Client: The target is a phage antirepressor KilAC domain-containing protein from Listeria, possibly just one domain of it: MLENEVKTQTIAEYEPKVSYYDQILKSPGLITVTQIATDYDLTAHKLNKILYEEQVQHKVGGQWILYKKHMNLGLTKSETVSIVHSNGRLGTKVNTKWTQKGRLFIHEILENVGIQAVIDKDI

The starting binder is an antibody Fv: VH: EVQLVESGGGLVQPGGSLRLSCAASGFTFSSYDMVWVRQAPGKGLEWVAFIMKILGPTYYADTMKGRFTISRDNSKNTLYLQMNSLRAEDTAVYYCTRARKGSYGSDVWGQGTLVTVSS VL: DIQMTQSPSSLSASVGDRVTITCSASSSINYVYWYQQKPGKSPKPWIYRTSNLESGVPSRFSGSGSGTDFTLTISSLQPEDFATYYCQHSSLSSRTFGQGTKVEIK

Modelled complex:
């Protein structure tokens, strides 16, 4: 019984490991810059700074906006969400999120500056 | 072995057009970003254009913007440079290069193809 | 755009000399790349990410620097080191070369 469990675990350890790139290809939906940054053990602030330094985006009125040459690549989408303020009033909030294509684009940039996803380290 | 082979160079008149090709072999072409670099006779290296493997965004040196178009066909393992409105100062050897994974530098260079723009 | 300025433009030195080539960026950059080019040949990748030697590059070569100032050093010049050396800044949207440094053996 115990010997079979060890053999089963050993067989599972020989299975091909999934890279972060492959994880993105299988992922649907939109993702925040904070969620992306966590995959690299970065803060959202640090990730946004890197994208700024690589001339992908710039800050306008407290919001990160893609430079023109990156706007029509399908990297981001804005989501409008309904909120209820503490006083009961209905409002809206616009959140900018990254597509999975945008996530791949960020991955390429981070690799080129020497930053690996946590899942890709020491495998 | 990894190879990049440029072709399509030649003599062309000012205002003319020319399409350069770069045949890649010995590696998975679709997994690499690609770069065109040129060198005028007796002069230094000058970047021309860059195309990413992901989503295919393209980037150009300011002096080439609007006249040159980089593209790739991953099914043919081929990189292209369409050059329009050619000028005498475009006379150069044009190098196809492969960008290194995990860095921005070029790690494979072709032998180059000469483009001469002259009346 | 980042401008890259190499110094000197050319130099002449004896076998065994220590040779230093400098490369200055117009603003702070993370890494430089170095290429060796011999007459009539394509450039060869030489040093990547400032200090990492490409495969086959002799250990007498080294690269260092940070911020705006970077160097390539040959600790003991050999006859086969006659070439032009180019530094490069490379980023997503900008790839600029220095003007080159021609190394001649006396």
């Amino acid at each position: 019984m115990l010997e079979n469990e060890v053999k089963t675990q050993t067989i599972a350890e020989y299975e091909p490991k999934v890279s972060y790139y492959d994880q993105i290809l299988k992922s649907p939906g939109l993702i925040t810059v904070t969620q992306i940054a966590t995959d690299y053990d970065l803060t959202a602030h640090k990730l946004n700074k890197i994208l700024y330094e690589e001339q992908v985006q710039h800050k306008v009125g407290g919001q990160w906006i893609l430079y023109k040459k990156h706007m029509n690549l399908g990297l981001t989408k804005s989501e409008t969400v309904s909120i209820v303020h503490s006083n009961g009033r209905l409002g809206t909030k616009v959140n900018t999120k990254w597509t999975q294509k945008g996530r791949l684009f960020i991955h390429e940039i981070l690799e080129n500056v020497g930053i690996q996803a946590v899942i890709d380290k020491d495998i | 072995e990894v190879q990049l082979v440029e072709s399509g160079g030649g003599l062309v008149q000012p205002g003319g057009s020319l399409r350069l090709s770069c045949a890649a072999s010995g590696f998975t072409f679709s997994s690499y970003d690609m770069v065109w670099v040129r060198q005028a006779p007796g002069k230094g290296l000058e970047w021309v254009a860059f195309i990413m493997k992901i989503l295919g965004p393209t980037y150009y040196a300011d002096t080439m913007k609007g006249r040159f178009t980089i593209s790739r066909d991953n099914s043919k393992n081929t990189l292209y440079l369409q050059m329009n409105s050619l000028r005498a100062e475009d006379t150069a050897v044009y190098y196809c290069t492969r960008a290194r994974k995990g860095s921005y530098g070029s790690d494979v260079w072709g032998q180059g193809t000469l483009v001469t723009v002259s009346s | 755009d980042i401008q890259m300025t190499q110094s000197p433009s050319s130099l002449s030195a004896s076998v065994g000399d220590r040779v230093t080539i400098t490369c200055s960026a117009s603003s702070s950059i993370n890494y430089v790349y170095w290429y060796q080019q011999k007459p009539g040949k394509s450039p060869k990748p030489w040093i990547y990410r400032t200090s990492n030697l490409e495969s086959g590059v002799p250990s007498r070569f080294s690269g260092s620097g940070s911020g705006t100032d970077f160097t390539l050093t040959i600790s003991s010049l050999q006859p086969e080191d006659f070439a032009t050396y180019y530094c490069q800044h490379s980023s997503l949207s900008s790839r600029t070369f220095g003007q080159g440094t021609k190394v001649e053996i006396k």

Where do they meet?

Consultant: On a mostly helical surface, where the target's Leu104, Phe105 and Ile109, and Leu73 and Leu75 from a loop, lie among polar residues including Glu54, Lys69, His70, Lys101, Glu108 and Asn112. Binder residues carry H: or L: for heavy or light chain and are numbered sequentially along each; target residues have no prefix. Every structure and effect on binding here is computed, not measured. Each variant is compared with the reference, the best design so far.

Client: H:Tyr59, in CDR-H2, rests against Lys69 and hydrogen-bonds to His70. Briefly: aspartate in its place, and predicted binding?

Consultant: Impairs it severely. No reliable binding position emerges, so I can only infer that a short acid cannot replace the ring and hydroxyl.

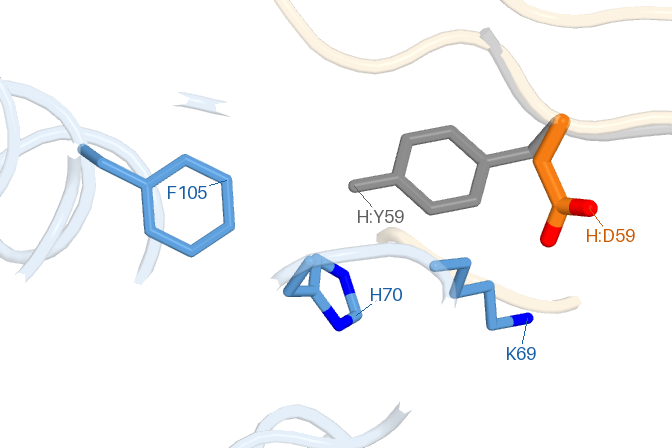
Aspartate (orange) in place of H:Tyr59 (gray), overlaid on the earlier pose, with the target's Lys69, His70 and Phe105 (blue). Each close-up shows one of several predicted models, with close polar atoms joined by dashes; a bond that most other predictions lack is treated as absent in the text.

Client: H:Tyr104, in CDR-H3, hydrogen-bonds to Glu54 and lies against it and Asn112. Would glutamate in its place strengthen the modelled grip?

Consultant: No, it weakens it greatly, leaving the placement uncertain. Losing the ring and bringing an acid near Glu54 could both contribute.

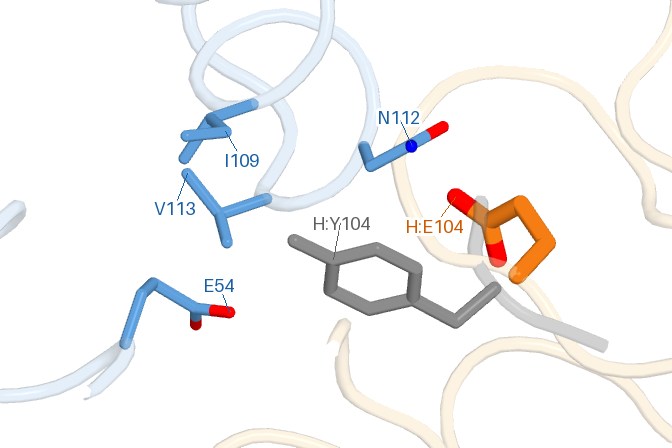
Glutamate in place of H:Tyr104, overlaid on the earlier pose, with Glu54, Ile109, Asn112 and Val113.

Client: Is predicted binding diminished with glutamate in place of H:Tyr59, the partner of Lys69 and His70?

Consultant: Yes, sharply. The glutamate touches Lys69 and forms a salt bridge with it, but the His70 bond is gone. Apparently that charge pair cannot repay what tyrosine supplied.

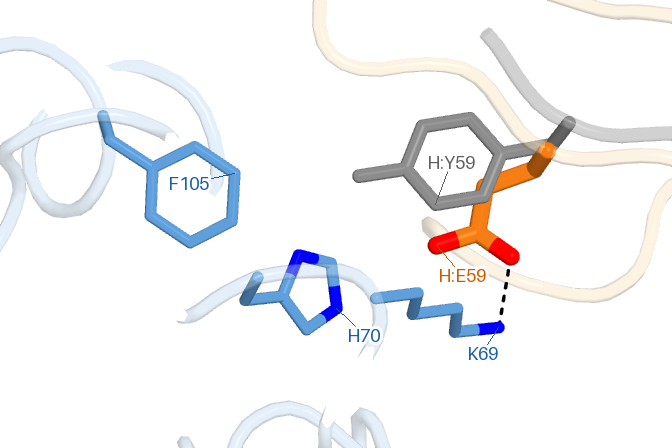
Glutamate in place of H:Tyr59, with Lys69, His70 and Phe105.

Client: L:Leu92, in CDR-L3, contacts Ile109 and hydrogen-bonds to Glu54 through its backbone. Proline there, and predicted binding?

Consultant: Impairs it badly, and the complex has no dependable arrangement. Proline lacks a backbone NH and constrains the loop, either of which might disrupt the bond to Glu54.

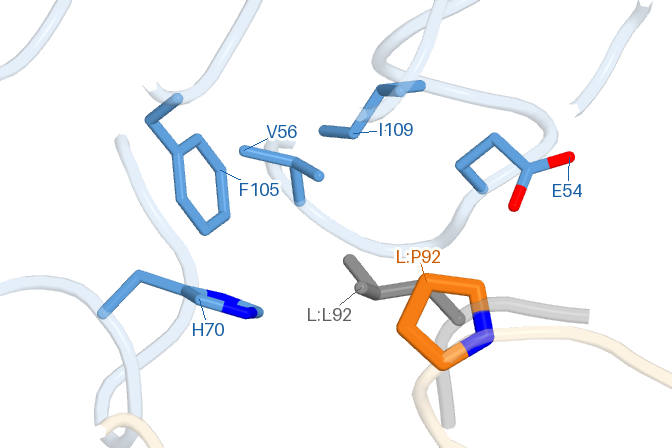
Proline in place of L:Leu92, overlaid on the earlier pose, with Glu54, Val56, His70, Phe105 and Ile109.

Client: Would aspartate in place of H:Tyr104, beside Glu54 and Asn112, strengthen the grip?

Consultant: No, the predicted grip is far weaker, with no trustworthy pose. Like glutamate, it probably offers Glu54 repulsion where tyrosine offered a hydrogen bond.

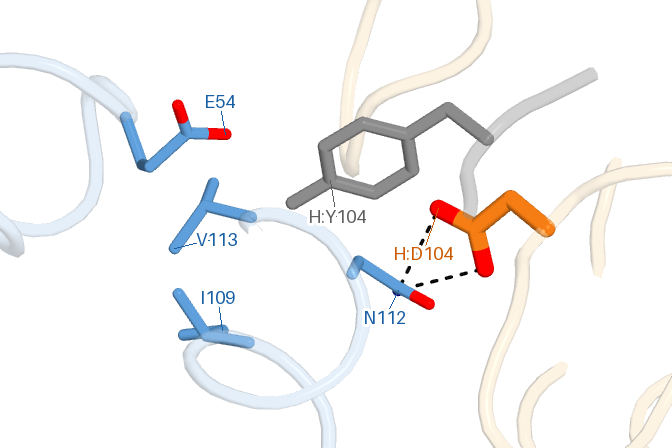
Aspartate in place of H:Tyr104, with Glu54, Ile109, Asn112 and Val113.

Client: H:Gly102, in CDR-H3, only grazes Glu111 and Asn112. Is binding diminished with asparagine there?

Consultant: No, it is predicted to stay about the same. Asparagine settles against Glu111, which suggests room for a side chain but little to gain from this one. The reference keeps glycine.

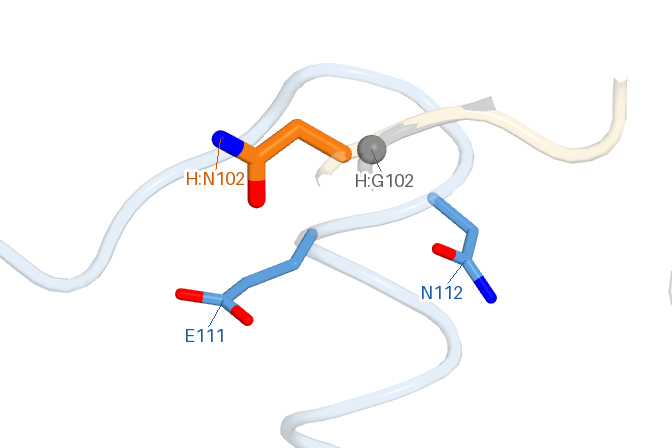
Asparagine in place of H:Gly102, with Glu111 and Asn112.

Client: Arginine in place of H:Tyr104, the hydrogen-bond partner of Glu54: what happens to predicted binding?

Consultant: It falls steeply, and no convincing pose appears. Since the positive charge fails as the negative ones do, tyrosine's shape and neutral hydroxyl may matter more than matching charges.

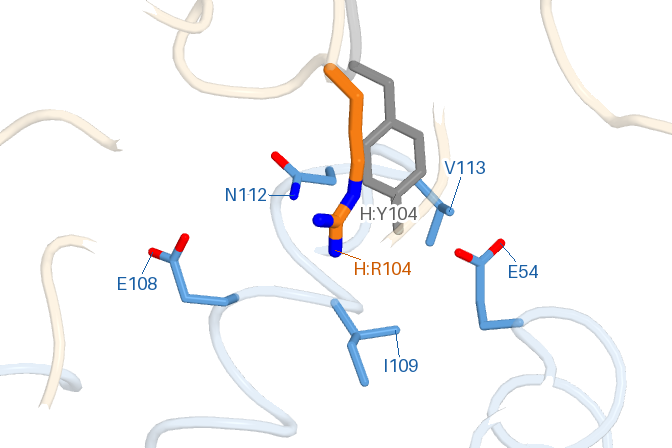
Arginine in place of H:Tyr104, with Glu54, Glu108, Ile109, Asn112 and Val113.

Client: H:Pro57, in CDR-H2, sits against Leu73 and Phe105. Would phenylalanine in its place strengthen the grip?

Consultant: Yes, it strengthens modelled binding. The ring keeps both contacts and reaches Leu75 and Lys101, while H:Ile54 gains contact with Glu108. A larger hydrophobic side chain likely covers this patch better, though removing proline may also ease the loop. This variant becomes the reference.

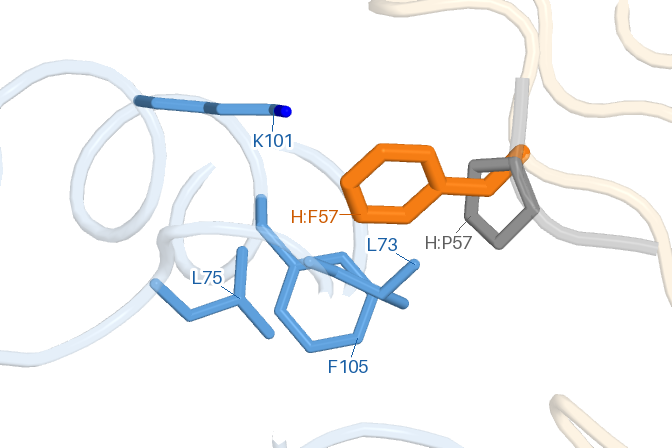
Phenylalanine in place of H:Pro57, with Leu73, Leu75, Lys101 and Phe105.

Client: In this reference, H:Tyr59 leans on His70 and hydrogen-bonds to it. Is binding diminished with serine in its place?

Consultant: Yes, predicted binding is diminished. Serine makes no lasting target contact, and H:Phe57 exchanges Leu75 for His70. A hydroxyl on so short a side chain presumably cannot span the gap.

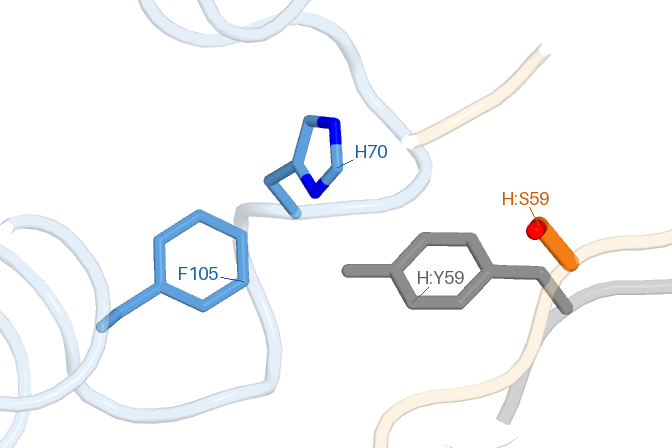
Serine in place of H:Tyr59, with His70 and Phe105.

Client: H:Phe57 touches Leu73, Leu75, Lys101 and Phe105. Briefly: tryptophan there, and predicted binding?

Consultant: Impairs it. Tryptophan touches the same residues, so the contacts don't explain the loss. Its larger ring may fit less comfortably.

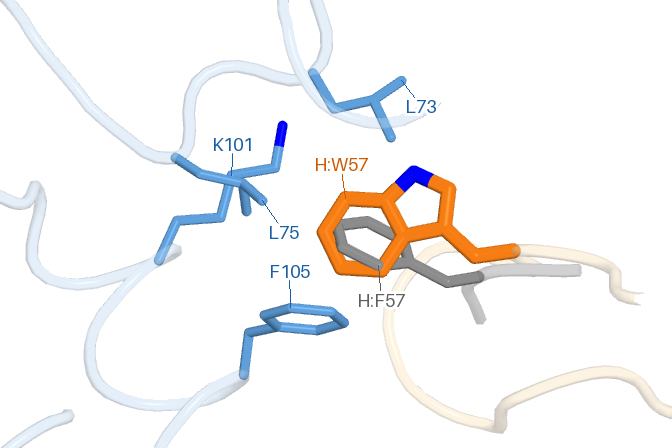
Tryptophan in place of H:Phe57, with Leu73, Leu75, Lys101 and Phe105.

Client: Would leucine in place of H:Phe57, on that same patch, strengthen the grip?

Consultant: No, computed binding stays roughly where it was. Leucine keeps Leu73 and Phe105 but gives up Leu75 and Lys101, so neither those extra contacts nor an aromatic ring seems essential. The reference retains phenylalanine.

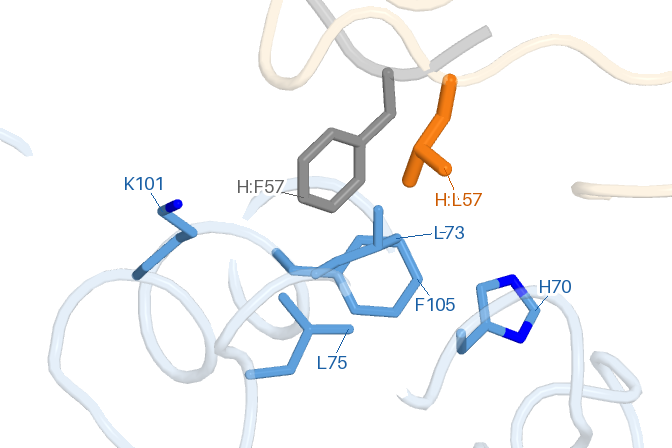
Leucine in place of H:Phe57, with His70, Leu73, Leu75, Lys101 and Phe105.

Client: Is binding diminished with arginine in place of H:Tyr59, which bonds to and rests on His70?

Consultant: Yes, heavily, in the prediction. Arginine still hydrogen-bonds to His70, but brings positive charge close to Lys69, and H:Ile54 loses contact with Glu108. Repulsion may contribute, yet the acids also fare badly, which points to a preference for the uncharged ring.

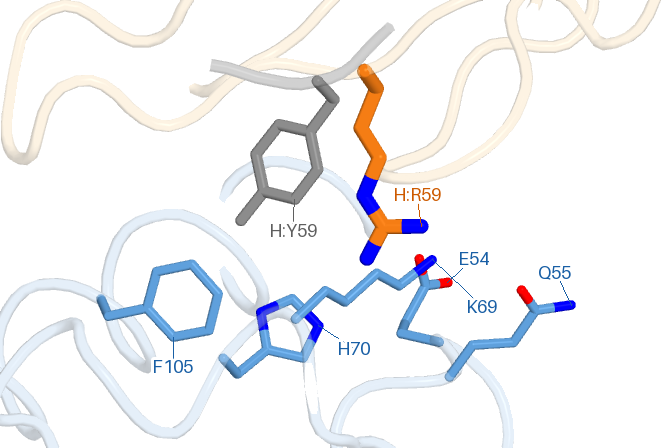
Arginine in place of H:Tyr59, with Glu54, Gln55, Lys69, His70 and Phe105.

Client: H:Tyr104 still meets Glu54 and Asn112. Aspartate in its place, now alongside H:Phe57, and predicted binding?

Consultant: Impairs it greatly here too. Aspartate merely brushes Asn112 and loses Glu54. The gain in CDR-H2 evidently cannot compensate.

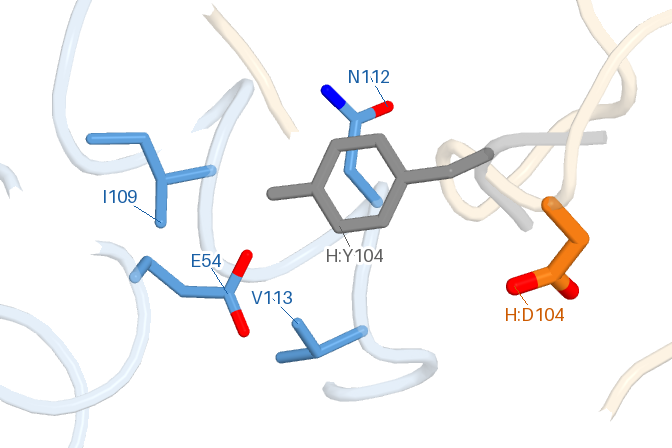
Aspartate in place of H:Tyr104, with Glu54, Ile109, Asn112 and Val113.

Client: Would isoleucine in place of H:Tyr104, at those same contacts, strengthen the grip?

Consultant: No, the expected grip is much weaker. Isoleucine lies against Asn112 but neither touches Glu54 nor has a group to bond with it. Hydrophobic bulk alone seems insufficient.

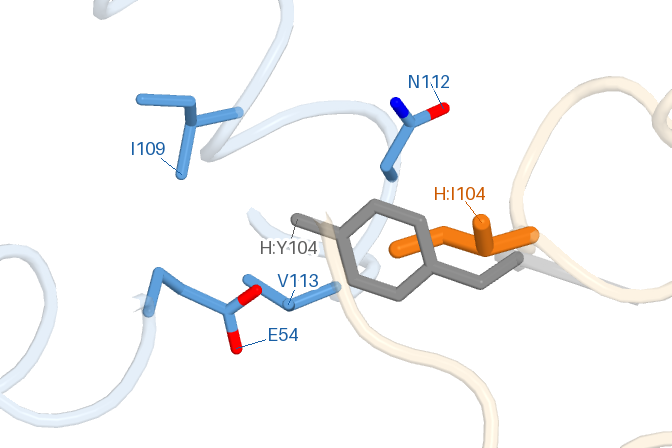
Isoleucine in place of H:Tyr104, with Glu54, Ile109, Asn112 and Val113.

Client: Is binding diminished with glycine in place of H:Tyr104, leaving no side chain there for Glu54 or Asn112?

Consultant: Yes, though the predicted loss is smaller than with the other replacements. The binder shifts, and glycine forms a backbone-to-backbone hydrogen bond with Glu111. New hydrogen bonds also link L:Arg49 to the backbone of Gly114, and both L:Ser91 and the backbone of L:Ser93 to Glu54. This rearrangement may partly offset the missing tyrosine.

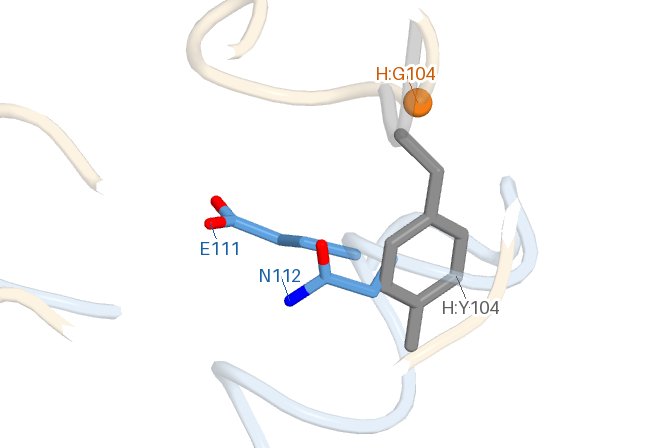
Glycine in place of H:Tyr104, the old binder overlaid on the new pose, with Glu111 and Asn112.

Client: H:Leu55, in CDR-H2, contacts Lys101 and Leu104. Briefly: phenylalanine there, and predicted binding?

Consultant: Improves it. The ring keeps both neighbours and adds Phe105, plausibly extending the hydrophobic cover beside H:Phe57. This edit is carried forward.

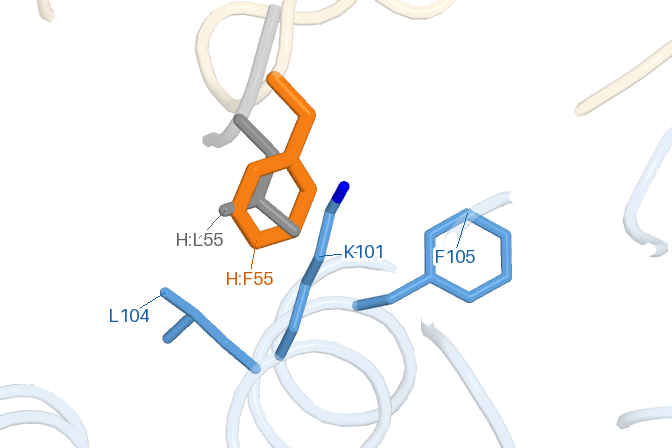
Phenylalanine in place of H:Leu55, with Lys101, Leu104 and Phe105.

Client: Which design is best overall?

Consultant: The one with phenylalanine in place of both H:Leu55 and H:Pro57: VH: EVQLVESGGGLVQPGGSLRLSCAASGFTFSSYDMVWVRQAPGKGLEWVAFIMKIFGFTYYADTMKGRFTISRDNSKNTLYLQMNSLRAEDTAVYYCTRARKGSYGSDVWGQGTLVTVSS VL: DIQMTQSPSSLSASVGDRVTITCSASSSINYVYWYQQKPGKSPKPWIYRTSNLESGVPSRFSGSGSGTDFTLTISSLQPEDFATYYCQHSSLSSRTFGQGTKVEIK

It is predicted to bind far better than the start, with moderate confidence in the interface.

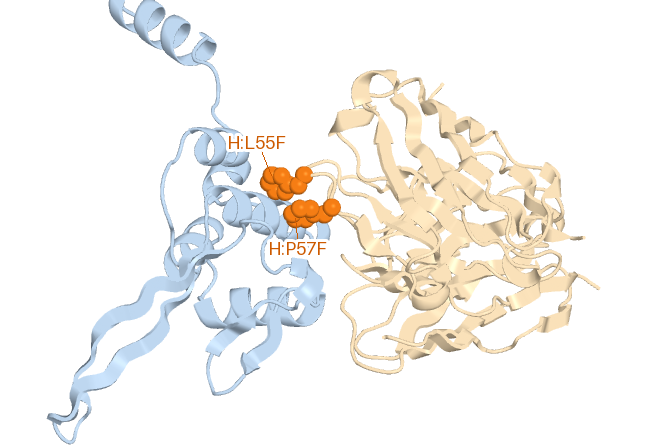
The final complex, target pale blue and binder pale orange, with the side chains changed from the start as orange spheres.

Client: So what does this target want from a binder?

Consultant: The predictions favor hydrophobic cover around Phe105. H:Phe55 meets it along with Lys101 and Leu104, and H:Phe57 along with Leu73 and Leu75. Leucine does about as well at H:57, while tryptophan does worse. H:Met52 and H:Ile54 add packing and H:Lys53 forms a salt bridge with Glu108, though no variant tests them.

They also favor tyrosine at H:59, against Lys69 and His70, and at H:104, against Asn112. The latter's bond to Glu54 is absent from the final model, so that bond may not be the whole reason for the preference. At L:92 they favor keeping leucine, with its backbone bonded to Glu54 and its side chain near Phe105 and Ile109.

They argue against proline at L:92, serine at H:59, isoleucine or glycine at H:104, and acids or arginine in place of either tyrosine, even when an opposite charge lies nearby.